# Tuning a minibinder against an Umbelopsis calponin-homology protein

The target, a calponin-homology (CH) domain-containing protein from Umbelopsis: MSFSISEAAMSDAFVEWINTFEHKSHDVDSLVELTDGVILSQVLQEIDPTWFKALSPVTETSDNWMLRFNNLKKLHKLIVRYYEEILGQDIESIPSVNLNAIAKDADSKDLLRLCQLVVALAVQSDNNNMYIELIQSLTQKSQHALMVSIEEVTSSYT

The starting design, an 83-residue minibinder: QKRSREQRLIQSQGNVLFWAAFQLRQAMKRLRRRLKRIRSEGDGDDEEDEEEAEEIEAELEVADQVYEILYNAAKQFFKAIQQ

The predicted pose of the binder on its target:
């Protein structure tokens, strides 16, 4: 797709989609709530419970970015391996994600890239029809944003 | 912002075409992986494997043409709504 989508529109779309999942511990209002990897790990566990396990919450209220970073590393490693081993996609064609920027600064660009990998994974999974149907339950603005985001990952090859 | 019933219908048809093209592309990827496995893991003497490989190649040729049509049609629908 040749259309550009604003970061705000993409963020709203991912929030809307993430909140359709039943087994996450709570709904989120913004992507900054994803910086410790816990909600996304729960979403991924719902998508493929044999491959993904929910991560432990970061239980401290202090500025604990190293704990968030360690969670993100564990999760991201499993995501990349899923693309390589299950989906057969070349490592070099997978968008890079700066986990340090997410954990430390809640960087919106890298949060959007991480979410992009998760939604594209869902619609390529064994139960992909169900996750496509969840996208179709969203507002048209959010559906379009997610479709563009998915195409960026799934149409690229080395 | 509310869209008219006609605009919503056009949008929904674009969505249908997008997902059809997407699912076709995913099926093509699986067939290509199957083809690669047949050719790398087979003995080269198995006539049933060679026949399957030829069927997959024929299906992929047609599927590629259909995919381009569906994808370009979906793009045109989204272009019409966005502009």
């Amino acid at each position: 797709m040749s259309f550009s989508i604003s970061e705000a529109a993409m963020s709203d779309a991912f929030v809307e989609w993430i909140n359709t999942f039943e087994h996450k511990s709570h709904d989120v209002d913004s992507l900054v709530e994803l910086t410790d990897g816990v909600i996304l790990s729960q979403v991924l566990q719902e998508i493929d419970p044999t491959w993904f396990k929910a991560l432990s919450p970061v239980t401290e209220t202090s500025d604990n970015w190293m704990l968030r970073f360690n969670n993100l590393k564990k999760l991201h490693k499993l995501i990349v391996r899923y693309y390589e081993e299950i989906l057969g996609q070349d490592i070099e064609s997978i968008p890079s994600v700066n986990l340090n920027a997410i954990a430390k600064d809640a960087d919106s660009k890298d949060l959007l890239r991480l979410c992009q990998l998760v939604v594209a994974l869902a619609v390529q999974s064994d139960n992909n029809n169900m996750y496509i149907e969840l996208i179709q339950s969203l507002t048209q603005k959010s559906q379009h944003a997610l479709m563009v985001s998915i195409e960026e990952v799934t149409s690229s090859y080395t | 912002q509310k869209r008219s019933r006609e605009q919503r219908l056009i949008q929904s048809q674009g969505n249908v075409l997008f997902w059809a093209a997407f699912q076709l592309r995913q099926a093509m990827k699986r067939l290509r992986r199957r083809l690669k496995r047949i050719r790398s893991e087979g003995d080269g003497d198995d006539e049933e494997d060679e026949e399957e490989a030829e069927e997959i190649e024929a299906e992929l040729e047609v599927a590629d043409q259909v995919y381009e049509i569906l994808y370009n049609a979906a793009k045109q629908f989204f272009k019409a709504i966005q502009q």

The site is mostly helical. It combines the target's nonpolar V123, I132, I135, M147 and I150 with polar residues such as Q124, Q140 and E151, and takes in M1 and F3 at the N-terminus. The binder meets it mainly with helix 1, joined by Y71, F78 and Q82 from helix 2. Below, M1, F3 and residues numbered above 83 belong to the target, and all others to the binder.

Every structure and outcome here is computed rather than measured. Each candidate is built from, and compared with, the best design so far, called the working design.

## 1. F18H + Q26D

In helix 1, F18 lies against the target's M1, M147 and E151, while Q26 hydrogen-bonds to Q124. This candidate underperforms badly in silico and is dropped. H18 forms a hydrogen bond with E151 but leaves M1, and D26 trades Q124 for N128. New polar bonds may be poor compensation for lost nonpolar packing.

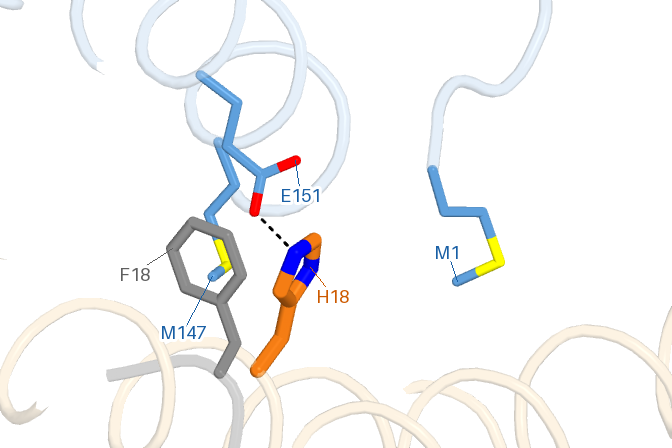
F18H beside the target's M1, M147 and E151, with the old side chain gray, the new one orange and target residues blue. Each close-up shows one of several predicted models, with close polar atoms joined by dashes; the text counts only contacts that most of the models share.

## 2. Y71H + K79A

On helix 2, Y71 hydrogen-bonds to the backbone of the target's M1, and K79 only grazes F3. The pair is predicted to be harmless, but offers no gain and is not kept. H71 merely brushes E151, and A79 stays marginal, suggesting that the bond to M1 is dispensable.

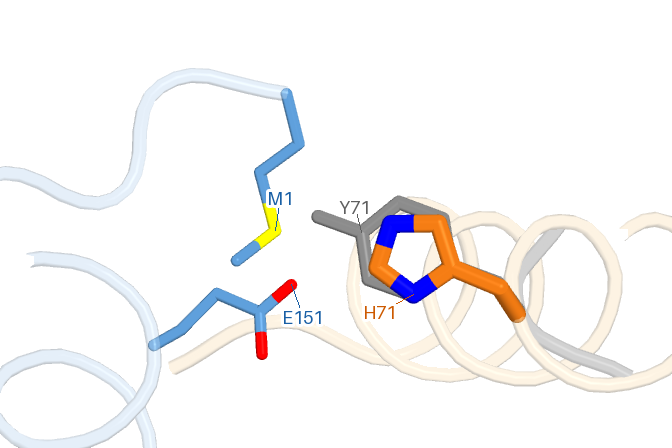
Y71H with the target's M1 and E151.

## 3. Q26H + K29S

Q26 bonds to the target's Q124, and K29, a turn further along, bonds to Y157 and the T154 backbone. Replacing both is expected to reduce affinity. H26 rests on Q124 without a hydrogen bond, the short S29 makes no lasting contact, and R25 loses its salt bridge to E151. Either change could be responsible.

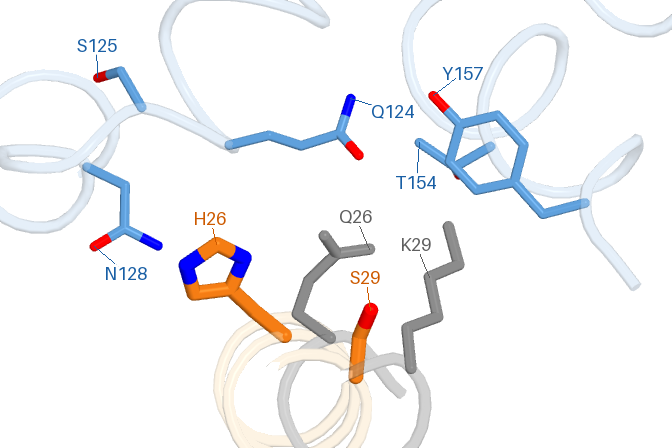
Q26H + K29S among the target's Q124, S125, N128, T154 and Y157.

## 4. F18L + F78K

F18 and F78 converge from different helices on the target's M1 and M147, with F78 also covering F3 and H144. The changes are predicted to be severely damaging. No reliable bound arrangement emerges, so new contacts cannot be assigned. Removing both rings and bringing a charge near the methionines plausibly disrupts a shared hydrophobic cluster.

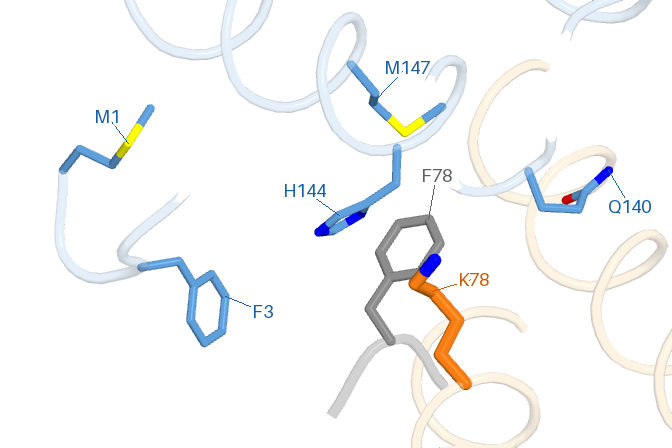
F78K with the target's M1, F3, Q140, H144 and M147.

## 5. F18L + Q26L

Leucine now replaces both F18, which spans the target's M1, M147 and E151, and Q26, the partner of Q124. The candidate underperforms in silico. L18 retains only M147, and L26 skims V123, Q124 and N128. Leucine seems to cover less surface than the ring at 18. The milder loss than in candidate 4 hints that F78K adds harm there.

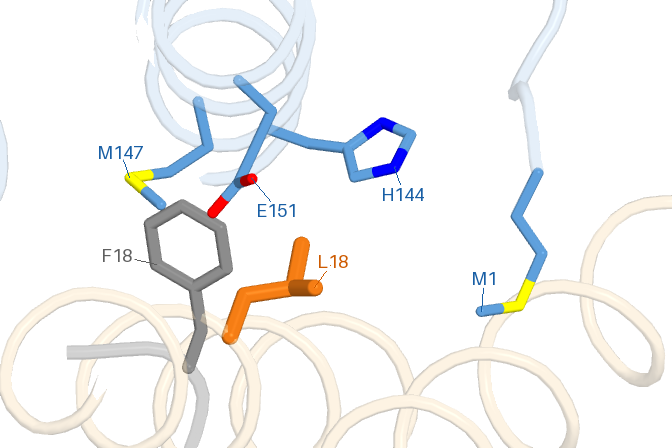
F18L near the target's M1, H144, M147 and E151.

## 6. F22W + K29Q

F22, midway along helix 1, sits on the target's V123, I150 and T154, while K29 bonds to T154 and Y157. These changes are predicted to be tolerated, without earning a place. W22 preserves the packing, reaches Q124 and hydrogen-bonds to the V123 backbone, whereas Q29 disengages. There appears to be room for a larger ring, though a gain there could mask a loss at 29.

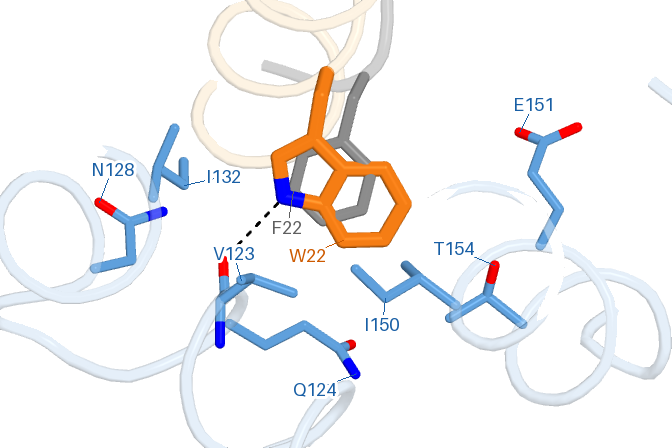
F22W among the target's V123, Q124, I132, I150 and T154.

## 7. Q11N + F22A

Q11 leans on the target's Q140, and F22 covers V123, I150 and T154. Shortening both is expected to reduce affinity sharply, and the complex can no longer be modelled with confidence. Stripping the ring from a nonpolar patch is the likelier cause, although Q11N is not tested alone.

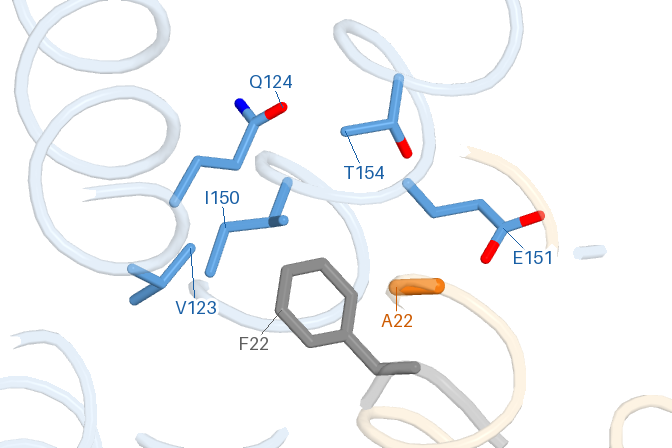
F22A with the target's V123, Q124, I150, E151 and T154.

## 8. Q26R + Y71K

Positive charges replace Q26, bonded to the target's Q124, and Y71, bonded to the M1 backbone. The combination is predicted to be harmful. R26 bonds to the Q124 backbone, K71 scarcely meets E151, and the salt bridge between R25 and E151 disappears. Extra charge on an already basic binder may be unhelpful, but the cause is uncertain.

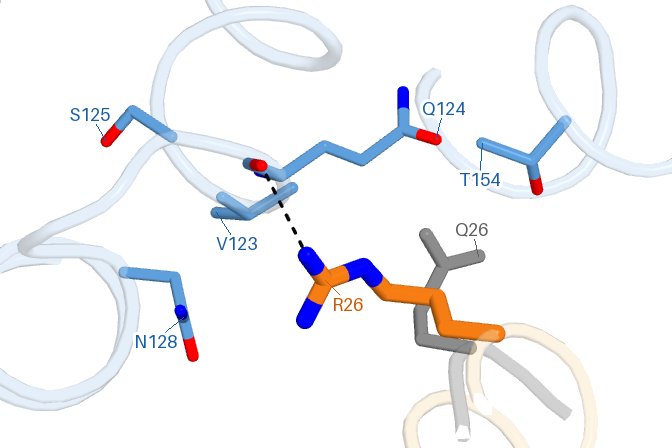
Q26R beside the target's V123, Q124, S125 and N128.

## 9. S12Q + Q26V

S12, early in helix 1, has no persistent target contact, while Q26 packs and bonds with Q124. This candidate outperforms the starting design in silico and becomes the working design. Q12 stays free, and V26 only lightly meets V123, Q124 and N128. However, R30 gains a bond to the Q124 backbone, and W19 adds contacts with Q143 and I150. A compact residue at 26 may let its neighbors settle closer, though S12Q could also contribute.

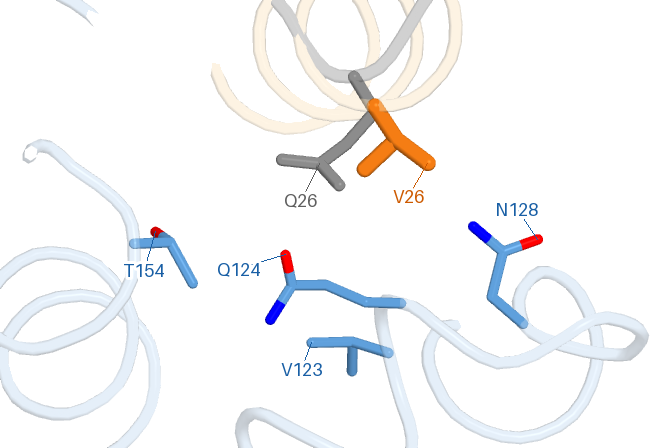
Q26V with the target's V123, Q124, N128 and T154.

## 10. N15Q + Q23T

In the new working design, N15 bonds to the target's Q140 and lies on Q143 and M147, while Q23 bonds to N128 and touches I132. The changes are predicted to be harmless but no better, so neither is retained. Q15 bonds to Q143 and the Q140 backbone, and T23 largely withdraws. These polar gains and losses may cancel, or simply matter little.

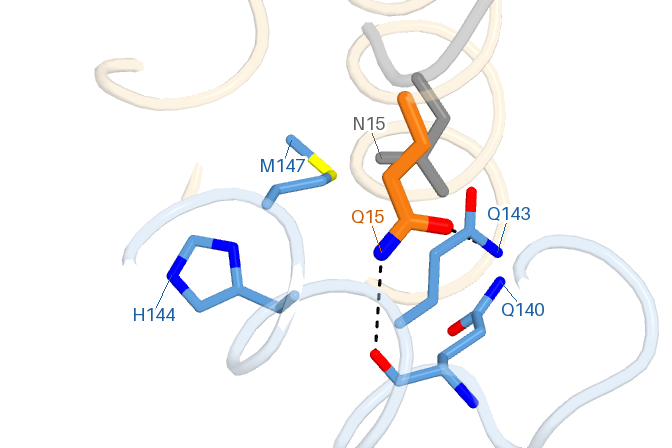
N15Q facing the target's Q140, Q143, H144 and M147.

## 11. K29T + R33M

K29 bonds to the target's T154 backbone, while R33 bonds to the backbone of E85 and I86 and rests on L87 and G88. Predicted affinity holds steady, and the working design stands. T29 just grazes L87, and M33 keeps the packing without the bonds. A long side chain may be enough at 33.

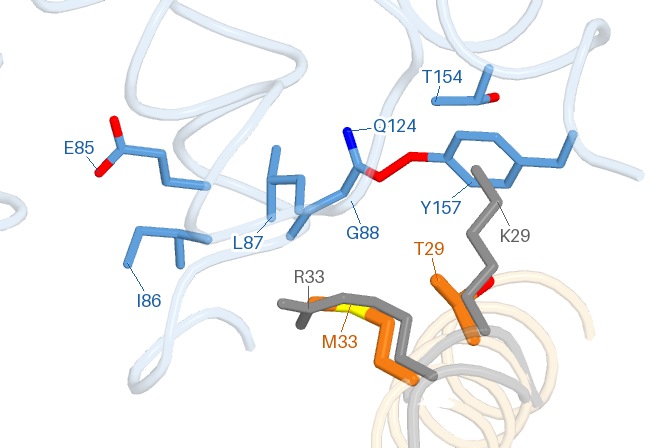
K29T + R33M near the target's E85, I86, L87, G88 and T154.

## 12. Q23V + R25I

Q23 contacts the target's N128 and I132, and R25 forms a salt bridge with E151 and a hydrogen bond with T154. Both changes together are predicted to be tolerated, with no benefit to carry forward. V23 makes only glancing contacts, and I25 leaves the interface. Y71 picks up a bond to E151, perhaps offsetting the missing salt bridge.

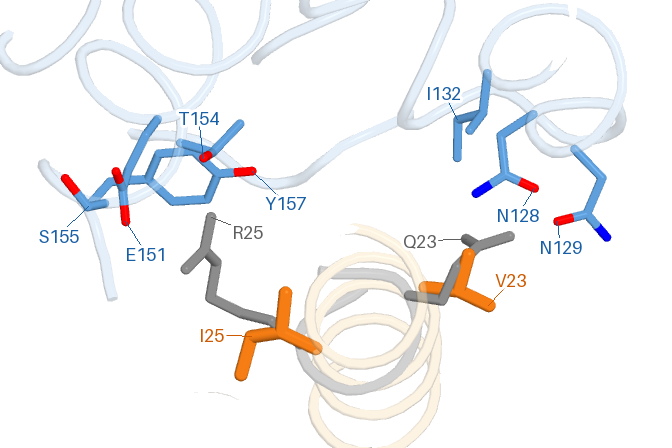
Q23V + R25I with the target's N128, N129, I132, E151 and T154.

## 13. R32Y + E68W

Neither R32 in helix 1 nor E68 in helix 2 holds a regular contact with the target. The candidate performs on a par with the working design in silico and is set aside. Neither new ring engages, which probably explains the indifference. The R25 salt bridge is again lost at no evident cost.

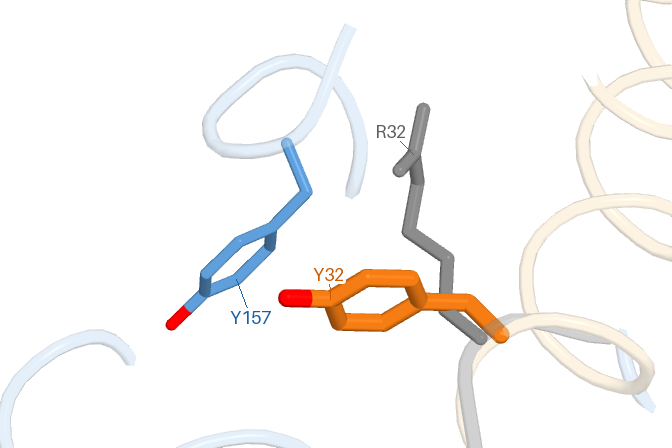
R32Y and the target's Y157.

## 14. N15L + A20D

N15 bonds to the target's Q140 and lies against Q143 and M147, while A20 has no stable contact. The pair is expected to enhance affinity and joins the working design. L15 gives up the bond but packs against Q143, H144 and M147, and D20 stays off the target. Y71 also gains contacts with M1 and E151. Leucine plausibly extends the hydrophobic cluster around M147, although an indirect effect of A20D cannot be excluded.

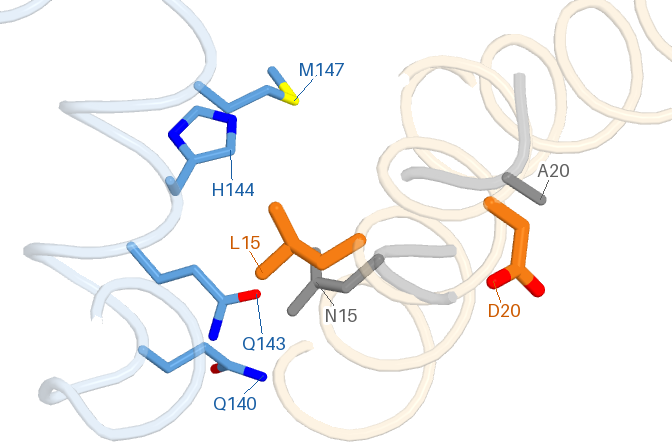
N15L + A20D with the target's Q140, Q143, H144 and M147.

## 15. Q11H + W19F

Q11 now rests on the target's Q140 and H144. W19 spreads across I132, I135, Q136, M147 and I150 and bonds to Q143. The swap is predicted to be harmless, though not helpful, and is left behind. H11 adds hydrogen bonds to both partners, while F19 keeps most of the packing but loses Q143 and I150. A smaller ring seems adequate, at least alongside H11.

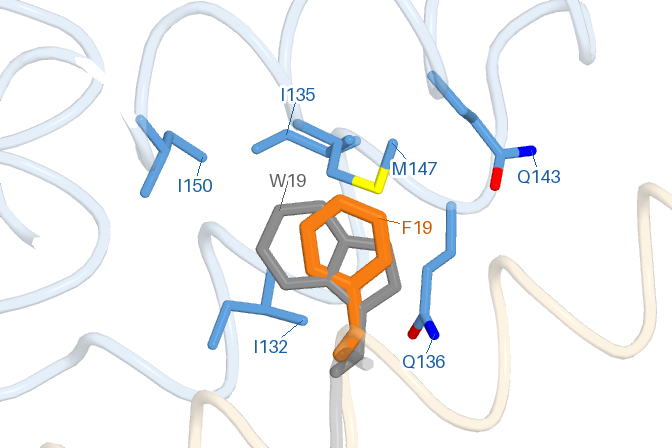
W19F against the target's I132, I135, Q136, Q143, M147 and I150.

## 16. F18V + K29L

F18 covers the target's M1, M147 and E151, and K29 now leans on Y157. The changes are predicted to be strongly damaging. The binder shifts, with V18 holding only M147 and L15 losing it, while L29 meets Q124, T154 and Y157. As with histidine and leucine at 18, contact with M1 vanishes, pointing to phenylalanine as an anchor.

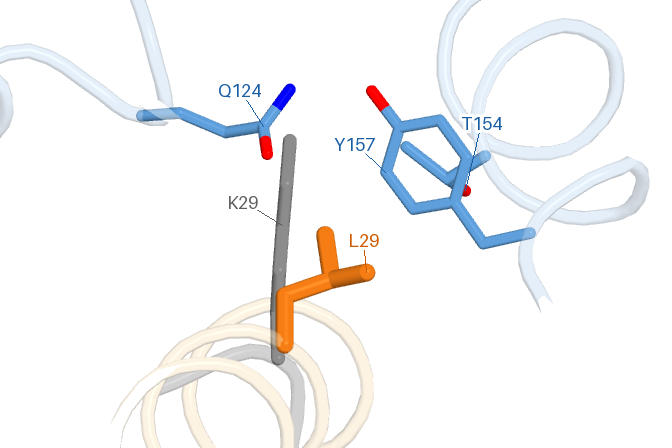
K29L with the target's Q124, T154 and Y157, the old binder laid onto the new pose.

## 17. R33G + F78Y

R33 bonds to the target's I86 backbone and lies on L87 and G88, while F78 contacts M1, F3 and M147. This candidate underperforms by a wide margin in silico. G33 loses its contacts, Y78 exchanges M1 for H144, and F18 and K75 also lose M1. The added hydroxyl may disturb that cluster, while glycine removes packing and may loosen helix 1.

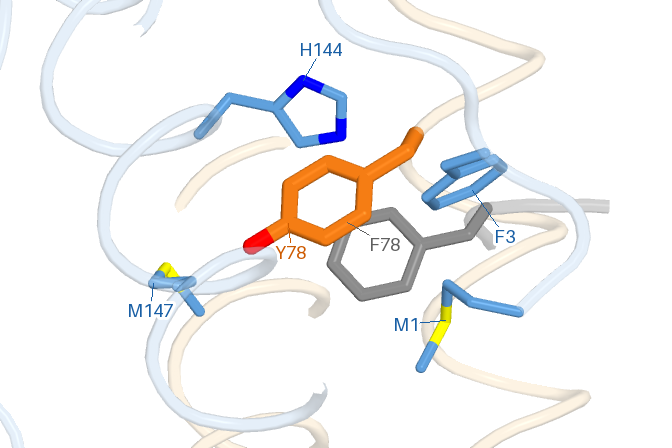
F78Y among the target's M1, F3, H144 and M147.

## 18. R8W + Q82F

R8 bonds through its backbone to the target's Q140, and Q82, at the end of helix 2, touches F3. Placing aromatics here is expected to reduce affinity. W8 adds contacts with Q140 and F82 stays on F3, but L15 loses H144, and W19 loses Q143 and M147. Bulk at the edge may pull the center out of register.

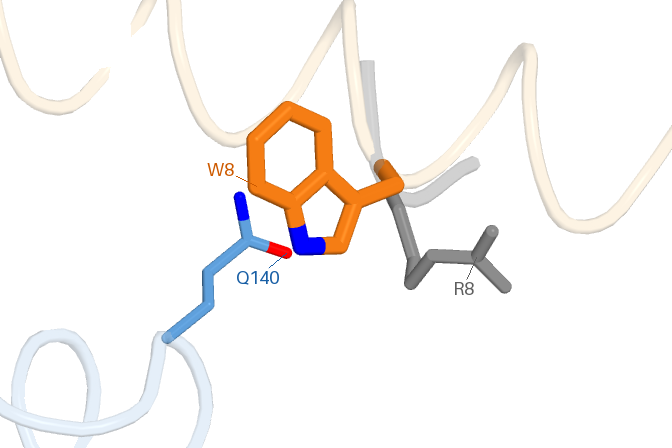
R8W beside the target's Q140.

## What the predictions favor

The best design is candidate 14, carrying S12Q + N15L + A20D + Q26V. It greatly outperforms the start in silico, with a confidently modelled interface.

Its sequence: QKRSREQRLIQQQGLVLFWDAFQLRVAMKRLRRRLKRIRSEGDGDDEEDEEEAEEIEAELEVADQVYEILYNAAKQFFKAIQQ

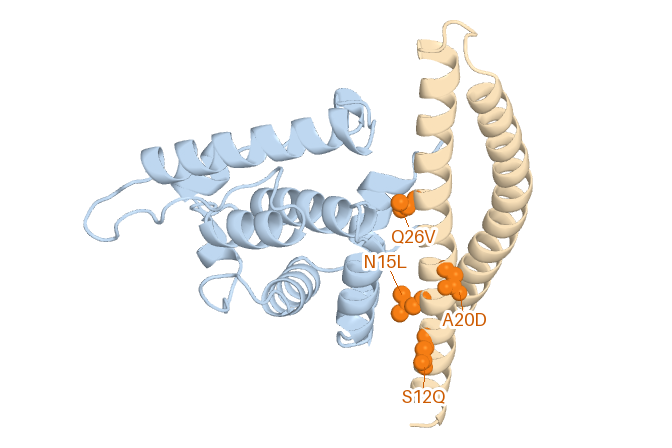
The final complex, with the target pale blue, the binder pale orange and side chains that differ from the start shown as orange spheres.

Because the changes come in pairs, each positional preference is an inference. The predictions favor a hydrophobic center, with phenylalanine at binder positions 18 and 78 against the target's M1 and M147, and leucine beside them at 15. Position 19 suits an aromatic ring over I132 and I135, and position 22 suits phenylalanine or tryptophan over V123 and I150.

At 26, next to the target's Q124, compact valine fares best; candidates with aspartate, histidine, leucine or arginine there all lose ground. Position 33 appears to need a long side chain against L87 and G88. Polar contacts from 23, 25, 29 and 71 look more negotiable.

The models argue against shrinking the rings at 18 and 22, adding charge or a hydroxyl at 78, putting glycine at 33, and loading both 8 and 82 with aromatics. Above all, they favor preserving the central packing over collecting extra hydrogen bonds.